Engineer: The target is the hypoxanthine/guanine phosphoribosyltransferase from Methanothermobacter thermautotrophicus, an enzyme of purine salvage. The binder is a 63-residue minibinder. Here are both sequences.

Target sequence: MLDKLKESLRNSPVIKKGEYDYFVNPVTDGIPLTEPELLEEVAEEIVRRFRPEADKIICIEAMGIHHATVLSLKTGIPFVVVRKRRYGLPGEVAVHQMTGYSEGELYINGVDSGDRVVVIDDVVSTGGTLLAVLEALREMDVDVRDVITVIDKGEGSRVVRERTGFTVKSLVKVDVIDGRVKVEDIPAGGPHD

Starting binder sequence: REIYVIQLPDNILGVIVLDENPDGTHNYSITLKDKQKKEIRRGIVRDYEEAERKLKVFYKEFL

The predicted pose of the binder on its target:
Amino acid sequence: MLDKLKESLRNSPVIKKGEYDYFVNPVTDGIPLTEPELLEEVAEEIVRRFRPEADKIICIEAMGIHHATVLSLKTGIPFVVVRKRRYGLPGEVAVHQMTGYSEGELYINGVDSGDRVVVIDDVVSTGGTLLAVLEALREMDVDVRDVITVIDKGEGSRVVRERTGFTVKSLVKVDVIDGRVKVEDIPAGGPHD
Amino acid sequence: REIYVIQLPDNILGVIVLDENPDGTHNYSITLKDKQKKEIRRGIVRDYEEAERKLKVFYKEFL
Repeated sequence: MLDKLKESLRNSPVIKKGEYDYFVNPVTDGIPLTEPELLEEVAEEIVRRFRPEADKIICIEAMGIHHATVLSLKTGIPFVVVRKRRYGLPGEVAVHQMTGYSEGELYINGVDSGDRVVVIDDVVSTGGTLLAVLEALREMDVDVRDVITVIDKGEGSRVVRERTGFTVKSLVKVDVIDGRVKVEDIPAGGPHD
Repeated sequence: REIYVIQLPDNILGVIVLDENPDGTHNYSITLKDKQKKEIRRGIVRDYEEAERKLKVFYKEFL
């Protein structure tokens, strides 16, 4: 299962940035080319494993958008994008991500108290952006049903769990070892009711 | 509404929420949460600089 995703990830180029290895892949970067069959495989497996049910899908720009789009088309659930740009619309919520000083600003539109939502993103790595969005949604009294990423990389899922209590559900675990991408399928939690 | 999510050491979380009162004035609600997301401290102030200072005081008292 996930044969296209695993093959794509294993063939990802790795770039050195200072002391860190950085992989480049269609799922996380849209580079070099995103095949329709890859998007289909990912979305089908999310539905099969996690069976998301919600009023709205919430994704984070930029690289969460195409996963939310395909998932929306497959499930019939509308989606909205958390933007890094302020629009000033009525009901807009500004979310300030901070670790002693401002690290970024995010803007939530189209989400109301009591909405049942599924949050989707391409990857969880450090967890900081996802944590800020999730805690803001809690403060808005939004019913977060599931938090889903395609890729789990690094410590971010643990950070999100420990600081917010939300469990991040991911399809694969990724590491960069000796300049190469190593991919592990994350076992499904079994059939869902 | 504006929500400030502040990551602090030892898995402590600070949350500042800017809300508008019915009379059009603003309040900043300050919450400090522990590892189990239990509220440790709560406060209300009228401006952000005071909210940030109070959050720092709350955190130091927790230590």

Engineer: How does the starting design sit on the target?

Analyst: The binder's first strand, residues 1 to 7, lies along the target strand that runs from V93 to M98. Backbone hydrogen bonds from binder R1, I3, V5 and Q7 tie the two strands together at target A94, H96 and M98. The side chains of binder I3 and V5 also meet target helix residues A132, E135, A136 and E139. Binder L13 and V15, on strand 2, rest against that same helix, and binder K33, on strand 3, forms salt bridges with target E135 and E139. Near the other end, binder Q7 hydrogen-bonds to target R163.

Engineer: How firm is all this?

Analyst: The structures and the effects on binding are both computed. They are likely, but nobody has verified them by measurement.

Engineer: Take E20K first, on strand 2. Does this substitution strengthen the binding of the binder to the target?

Analyst: Yes, E20K is predicted to strengthen binding, by a plain margin, so K20 joins the parent sequence. Neither the old glutamate nor the new lysine has a lasting contact with the target. The substitution swaps a negative charge for a positive one, but the contacts don't show why that helps.

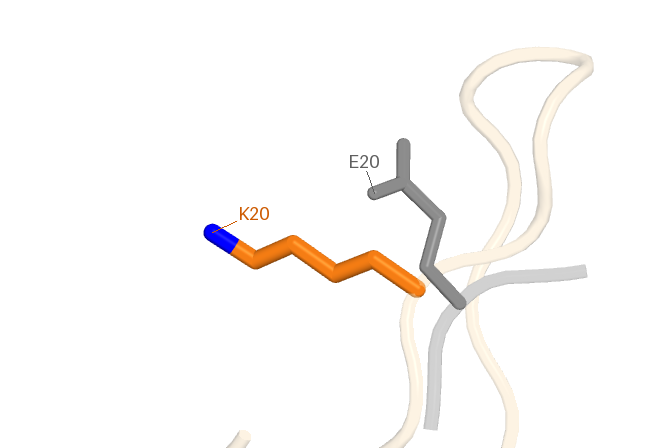
E20K in close-up, with the old side chain gray and the new one orange; target residues are drawn in blue, but none is close enough to appear here. These views use one predicted model apiece and draw its polar contacts as dashes; the description keeps to bonds found in a majority of the models.

Engineer: Next is D10E, in the loop after strand 1. Does it favour or disfavour binding?

Analyst: It is predicted to do neither, so D10 stays. Neither side chain reaches the target. Glutamate keeps the negative charge and is only slightly longer, which probably explains why so little changes.

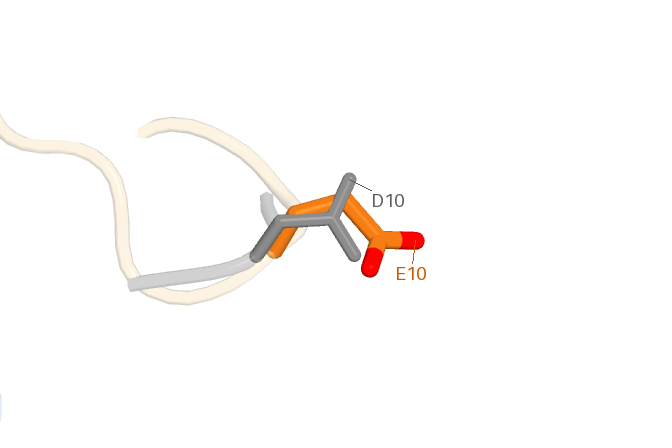
D10E in close-up, with no target residue near enough to be drawn.

Engineer: Y48F is on the binder's helix. Does it reduce the binder's affinity for the target?

Analyst: No, the predicted affinity stays about where it is, and Y48 is kept. In the parent sequence, Y48 only grazes target M98, and F48 loses even that. The tyrosine's hydroxyl is the only group removed, and it seems to contribute little here.

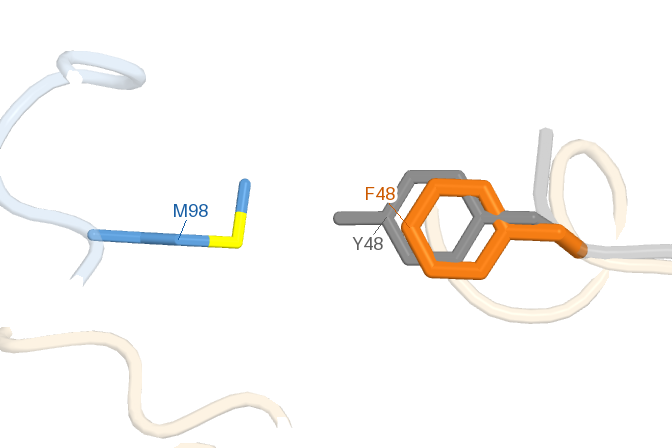
Y48F in close-up, with target residue M98.

Engineer: Now E2Y, near the start of strand 1. Does it strengthen binding?

Analyst: No, binding is predicted to get much weaker, so E2 stays. In the parent sequence, E2 lies against target A94 and hydrogen-bonds to target H96. With Y2, the model can no longer place the binder with confidence, so there are no new contacts to read. One inference is that tyrosine's larger side chain is hard to fit at this spot.

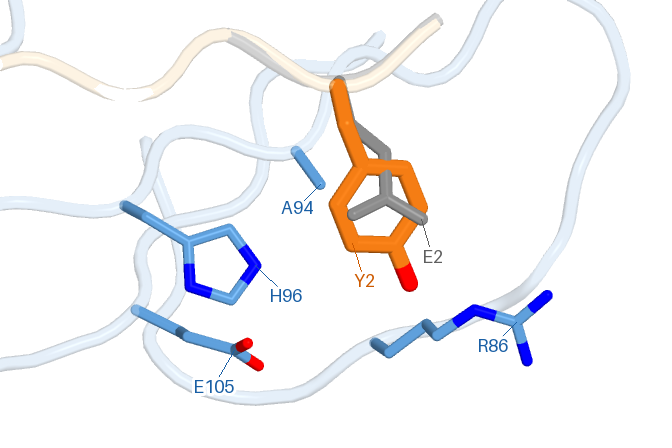
E2Y in close-up, with target residues R86, A94, H96 and E105.

Engineer: K35Q sits in the loop after strand 3. Does it favour or disfavour binding?

Analyst: Neither, according to the prediction, and K35 stays. Lysine and glutamine each make only a marginal contact with target E162. Losing the positive charge beside that glutamate appears to cost little, presumably because the contact is so slight to begin with.

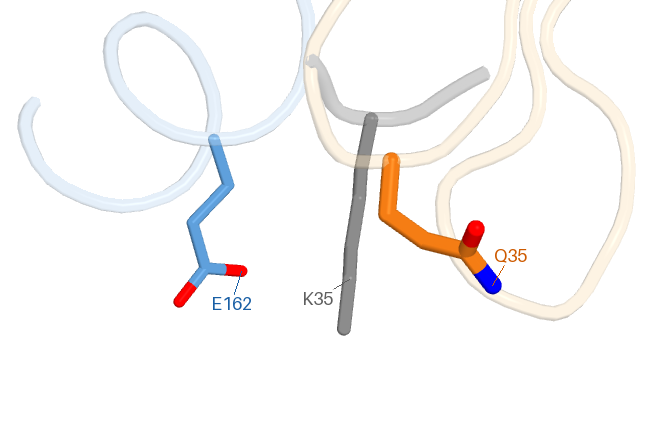
K35Q in close-up, with target residue E162.

Engineer: What about L13R, on strand 2? Does it reduce affinity?

Analyst: Yes, the predicted loss is large, and L13 stays. L13 nestles against target L131, E135 and R163. With R13, the model finds no pose it can trust. The likely reason is that a nonpolar side chain gives way to a charged one that cannot replace its greasy contact with L131.

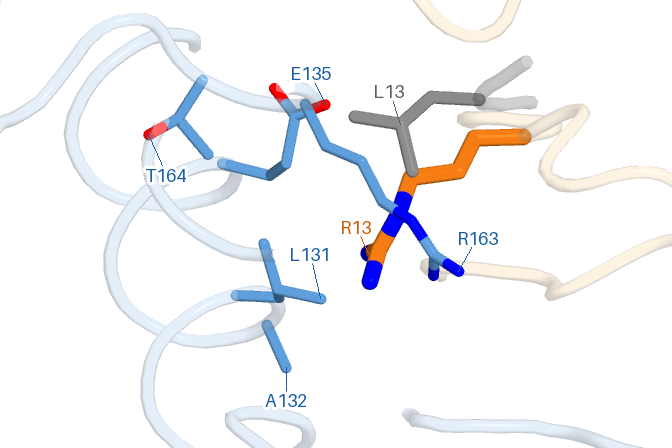
L13R in close-up, with target residues L131, A132, E135, R163 and T164.

Engineer: Then N27D, on strand 3. Does it strengthen binding?

Analyst: Yes, it is predicted to strengthen binding by a large margin, and D27 joins K20 in the parent sequence. The contacts do not account for it. Neither N27 nor D27 has a steady partner on the target, and a few contacts elsewhere actually disappear: E2 against target A94, I3 against target E139, and the backbone hydrogen bond from I12 to target R163. The new negative charge may act within the binder itself, but that is only a guess.

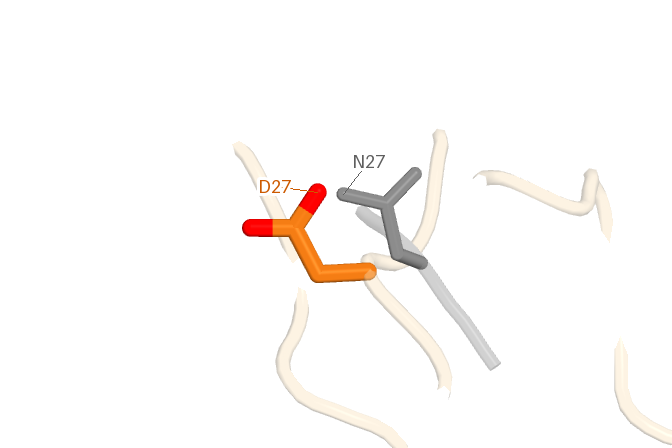
N27D in close-up, with no target residue near enough to be drawn.

Engineer: V57A is on the helix. Does it favour or disfavour binding?

Analyst: It is expected to do neither, and V57 stays. Valine and alanine are both out of the target's reach. Trimming a small nonpolar side chain to a smaller one at this distance plausibly changes little.

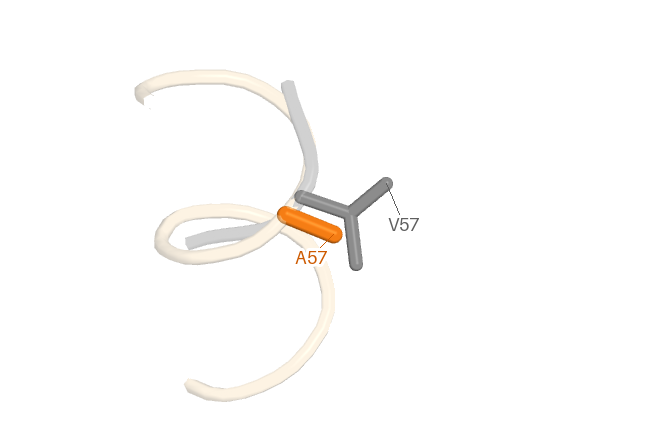
V57A in close-up, with no target residue near enough to be drawn.

Engineer: Back to position 2, this time with E2H. Does it reduce affinity?

Analyst: No, the predicted affinity is about the same, and E2 is kept. In the current parent sequence, E2 hydrogen-bonds to target H96. H2 makes that hydrogen bond too, and also touches target A94 and H96. It seems that a polar side chain smaller than tyrosine can serve here, with or without glutamate's negative charge.

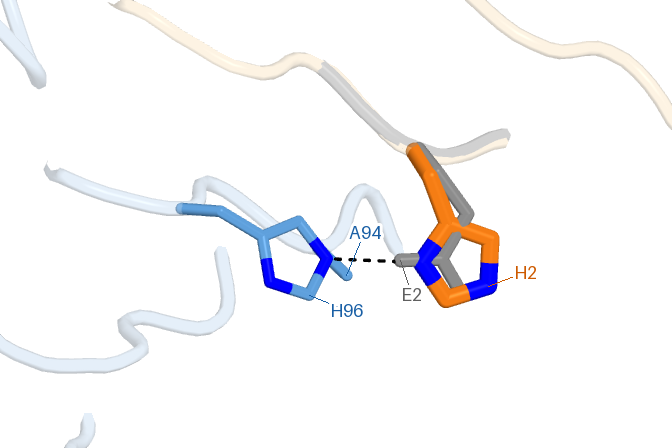
E2H in close-up, with target residues A94 and H96.

Engineer: The next design carries four substitutions at once, D10E/D34N/Y59L/L63R. They fall in the loop after strand 1, on strand 3, on the helix and in the tail. Does the set strengthen binding?

Analyst: Yes, the set is predicted to strengthen binding, by a plain margin. All four are carried forward with K20 and D27. None of the four positions has a steady target contact before or after, so the interface offers no explanation. Nor can the gain be assigned to any one of them. D10E alone makes no real difference in the earlier parent sequence, but D34N, Y59L and L63R have no separate test.

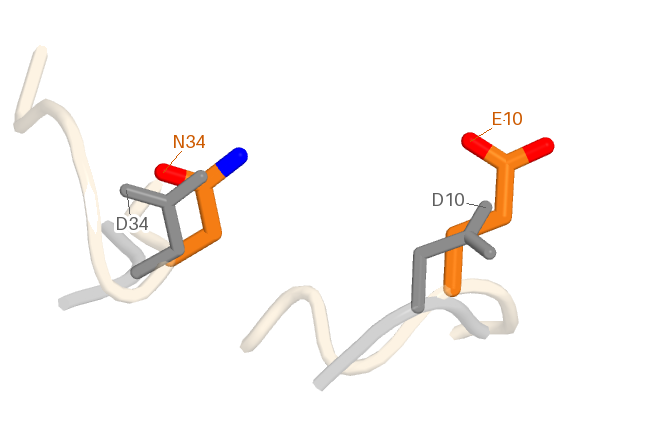
D10E and D34N in close-up, with no target residue near enough to be drawn.

Engineer: With those in place, consider I3E, in the middle of strand 1. Does it favour or disfavour binding?

Analyst: It is predicted to disfavour binding strongly, so I3 stays. The isoleucine side chain fits against target V93 and A136, while its backbone pairs with target A94 and H96. With E3, the confident pose is lost. The likely reason is that a negative charge is poorly suited to a spot lined by nonpolar V93 and A136.

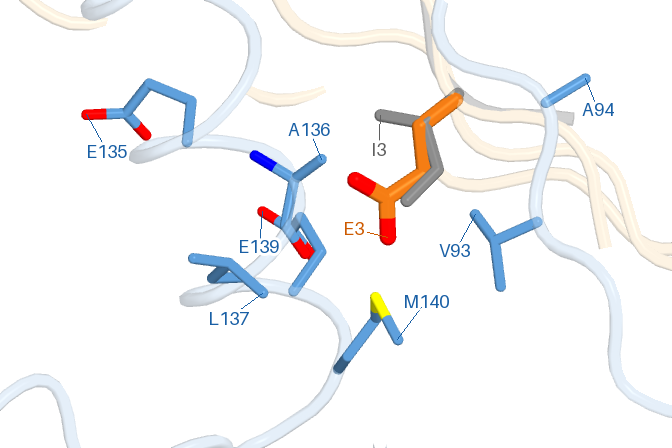
I3E in close-up, the variant laid onto the earlier design's pose, with target residues V93, A94, E135, A136, L137, E139 and M140.

Engineer: I44K is on strand 4. Does it reduce affinity?

Analyst: No, the model leaves affinity about as it is, and I44 stays. Neither side chain meets the target. Even a change from greasy to positively charged makes little difference here, probably because the position is off the interface.

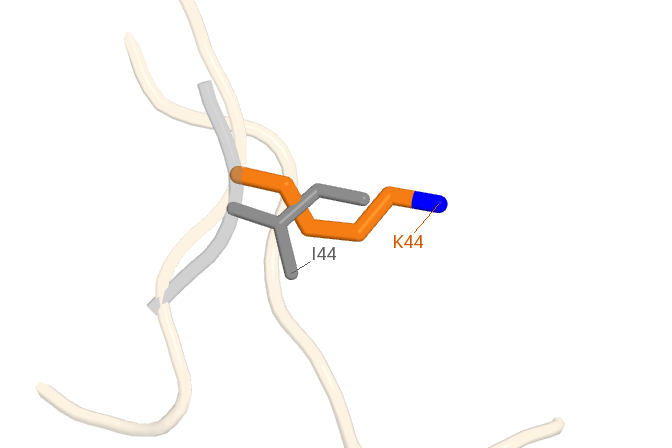
I44K in close-up, with no target residue near enough to be drawn.

Engineer: V57A comes up again, now in the newer parent sequence. Does it strengthen binding this time?

Analyst: No, predicted binding again stays about the same, and V57 remains. There is still no steady target contact with either residue. The small loss of nonpolar bulk seems as unimportant in this background as in the earlier one.

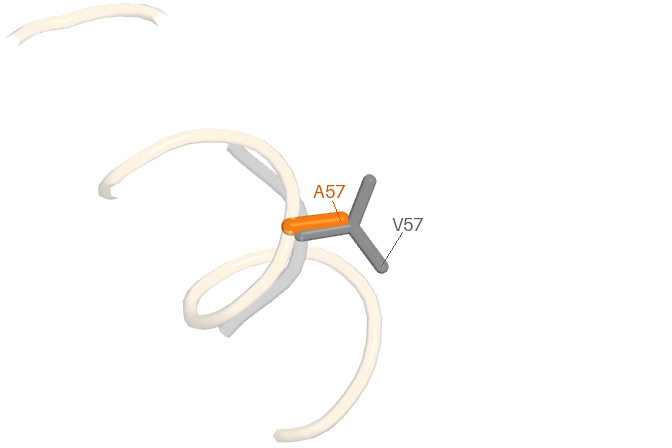
V57A in close-up in the newer parent sequence, with no target residue near enough to be drawn.

Engineer: R1F changes the very first residue. Does it favour or disfavour binding?

Analyst: It is predicted to disfavour binding, by a plain margin, and R1 stays. The R1 side chain lies against target V93 and hydrogen-bonds to the backbone of target E139. F1 keeps only the backbone pairing with target A94. Phenylalanine's side chain cannot form hydrogen bonds, which probably accounts for at least part of the loss.

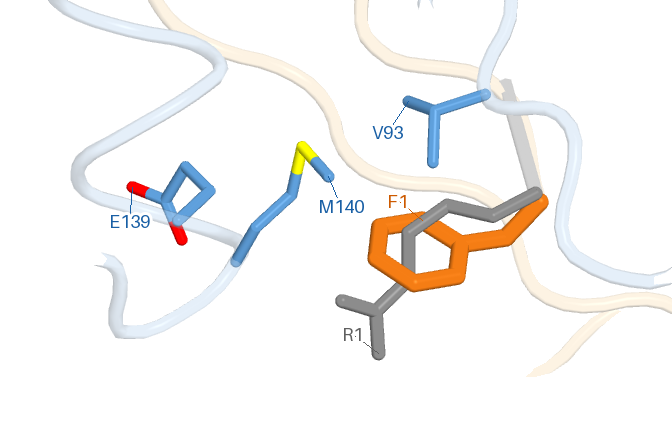
R1F in close-up, with target residues V93, E139 and M140.

Engineer: G14A sits on strand 2, right beside L13. Does it reduce affinity?

Analyst: No, predicted affinity is essentially unchanged, and G14 is kept. Neither glycine nor alanine has a steady contact with the target. The extra methyl group is small and seems to be tolerated.

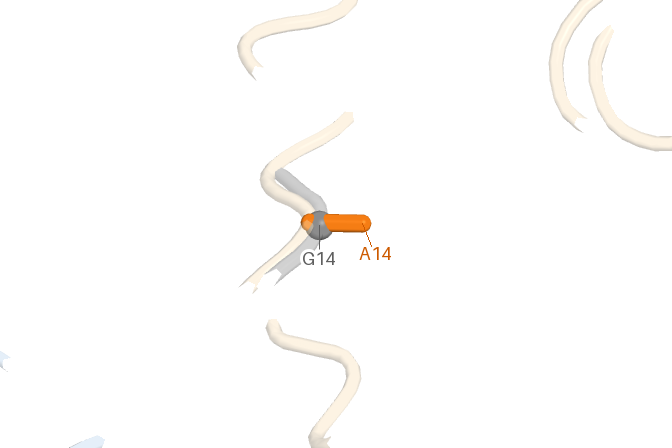
G14A in close-up, with no target residue near enough to be drawn.

Engineer: And V5Y, on strand 1? Does it strengthen binding?

Analyst: No, binding is predicted to become far weaker, and V5 stays. V5 rests against target A132 and E135, and its backbone pairs with target H96 and M98. With Y5, no reliable pose remains. Tyrosine is much larger than valine, so crowding against the helix is the likely problem.

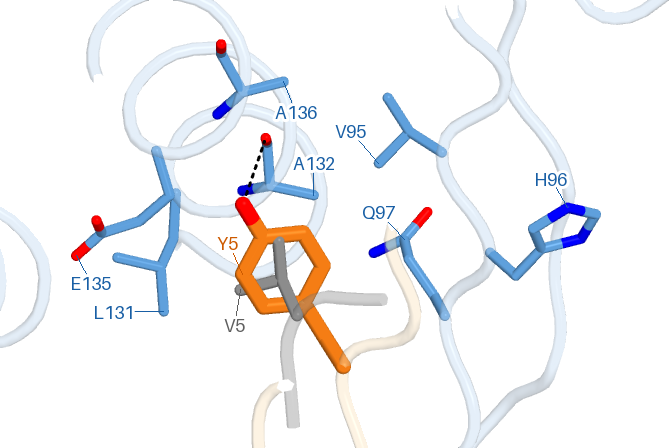
V5Y in close-up, with target residues V95, H96, Q97, L131, A132, E135 and A136.

Engineer: R46K is in the loop before the helix. Does it favour or disfavour binding?

Analyst: Neither, by the prediction, and R46 stays. Neither side chain has a steady target contact, and the positive charge is preserved, so a flat result is unsurprising.

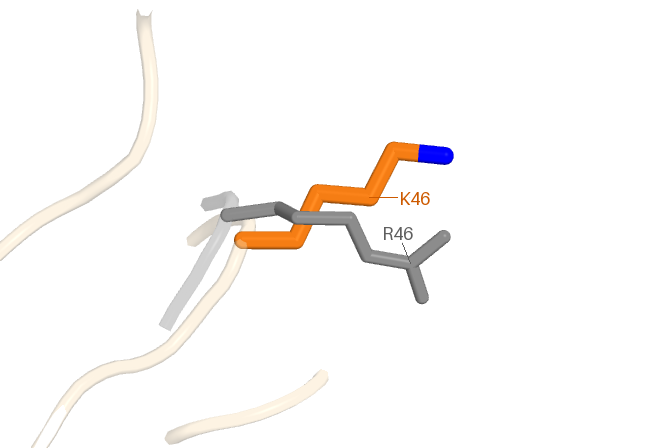
R46K in close-up, with no target residue near enough to be drawn.

Engineer: Finally R53E, on the helix. Does it reduce affinity?

Analyst: No, the model leaves it about as it is, and R53 is kept. The charge is reversed, yet neither side chain has a steady partner on the target, so the position is probably too remote for the charge to matter much.

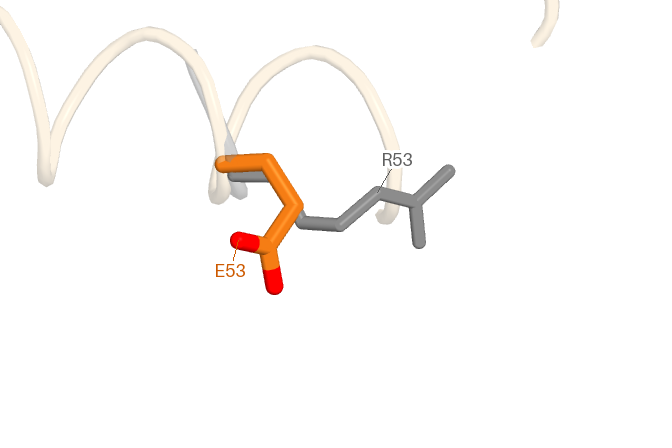
R53E in close-up, with no target residue near enough to be drawn.

Engineer: So which design is the overall best?

Analyst: It is the parent sequence carrying E20K, N27D and D10E/D34N/Y59L/L63R. It is predicted to bind far better than the starting design.

Final binder sequence: REIYVIQLPENILGVIVLDKNPDGTHDYSITLKNKQKKEIRRGIVRDYEEAERKLKVFLKEFR

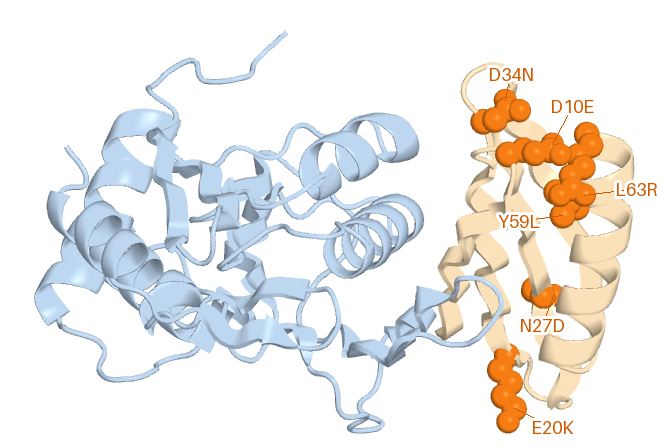
The whole final complex, with the target in pale blue, the binder in pale orange and the side chains that differ from the start as orange spheres.

Engineer: What does this target want from a binder?

Analyst: The predictions favor a strand that pairs with target residues 94 to 98 and also presents nonpolar side chains to the neighbouring helix. Binder positions 3, 5 and 13 carry much of that. Position 3 suits isoleucine, against V93 and A136, and a negative charge there is predicted to be very costly. Position 5 suits compact valine, near A132 and E135, and bulky tyrosine fares badly. Position 13 suits leucine, and arginine fares badly.

Engineer: And the polar positions?

Analyst: Position 1 favors arginine, which reaches the backbone of E139, over phenylalanine. Position 2 accepts glutamate or histidine, both able to hydrogen-bond to H96, but not tyrosine. In the final model, E2 also forms a salt bridge with R86. K33 pairs with E135, and Q7 hydrogen-bonds to R163, though neither position is varied here, so their importance is inferred from contacts alone.

Engineer: What about residues away from the interface?

Analyst: Most single substitutions there are predicted to change little, but E20K helps and N27D helps a great deal, for reasons the contacts don't reveal. The combined set helps too, with its credit unassigned. Charge gives no simple rule, since E20K and N27D shift it in opposite directions. The predictions favor protecting the strand and its nonpolar contacts, avoiding charge at positions 3 and 13 and bulk at position 5, and still testing distant positions.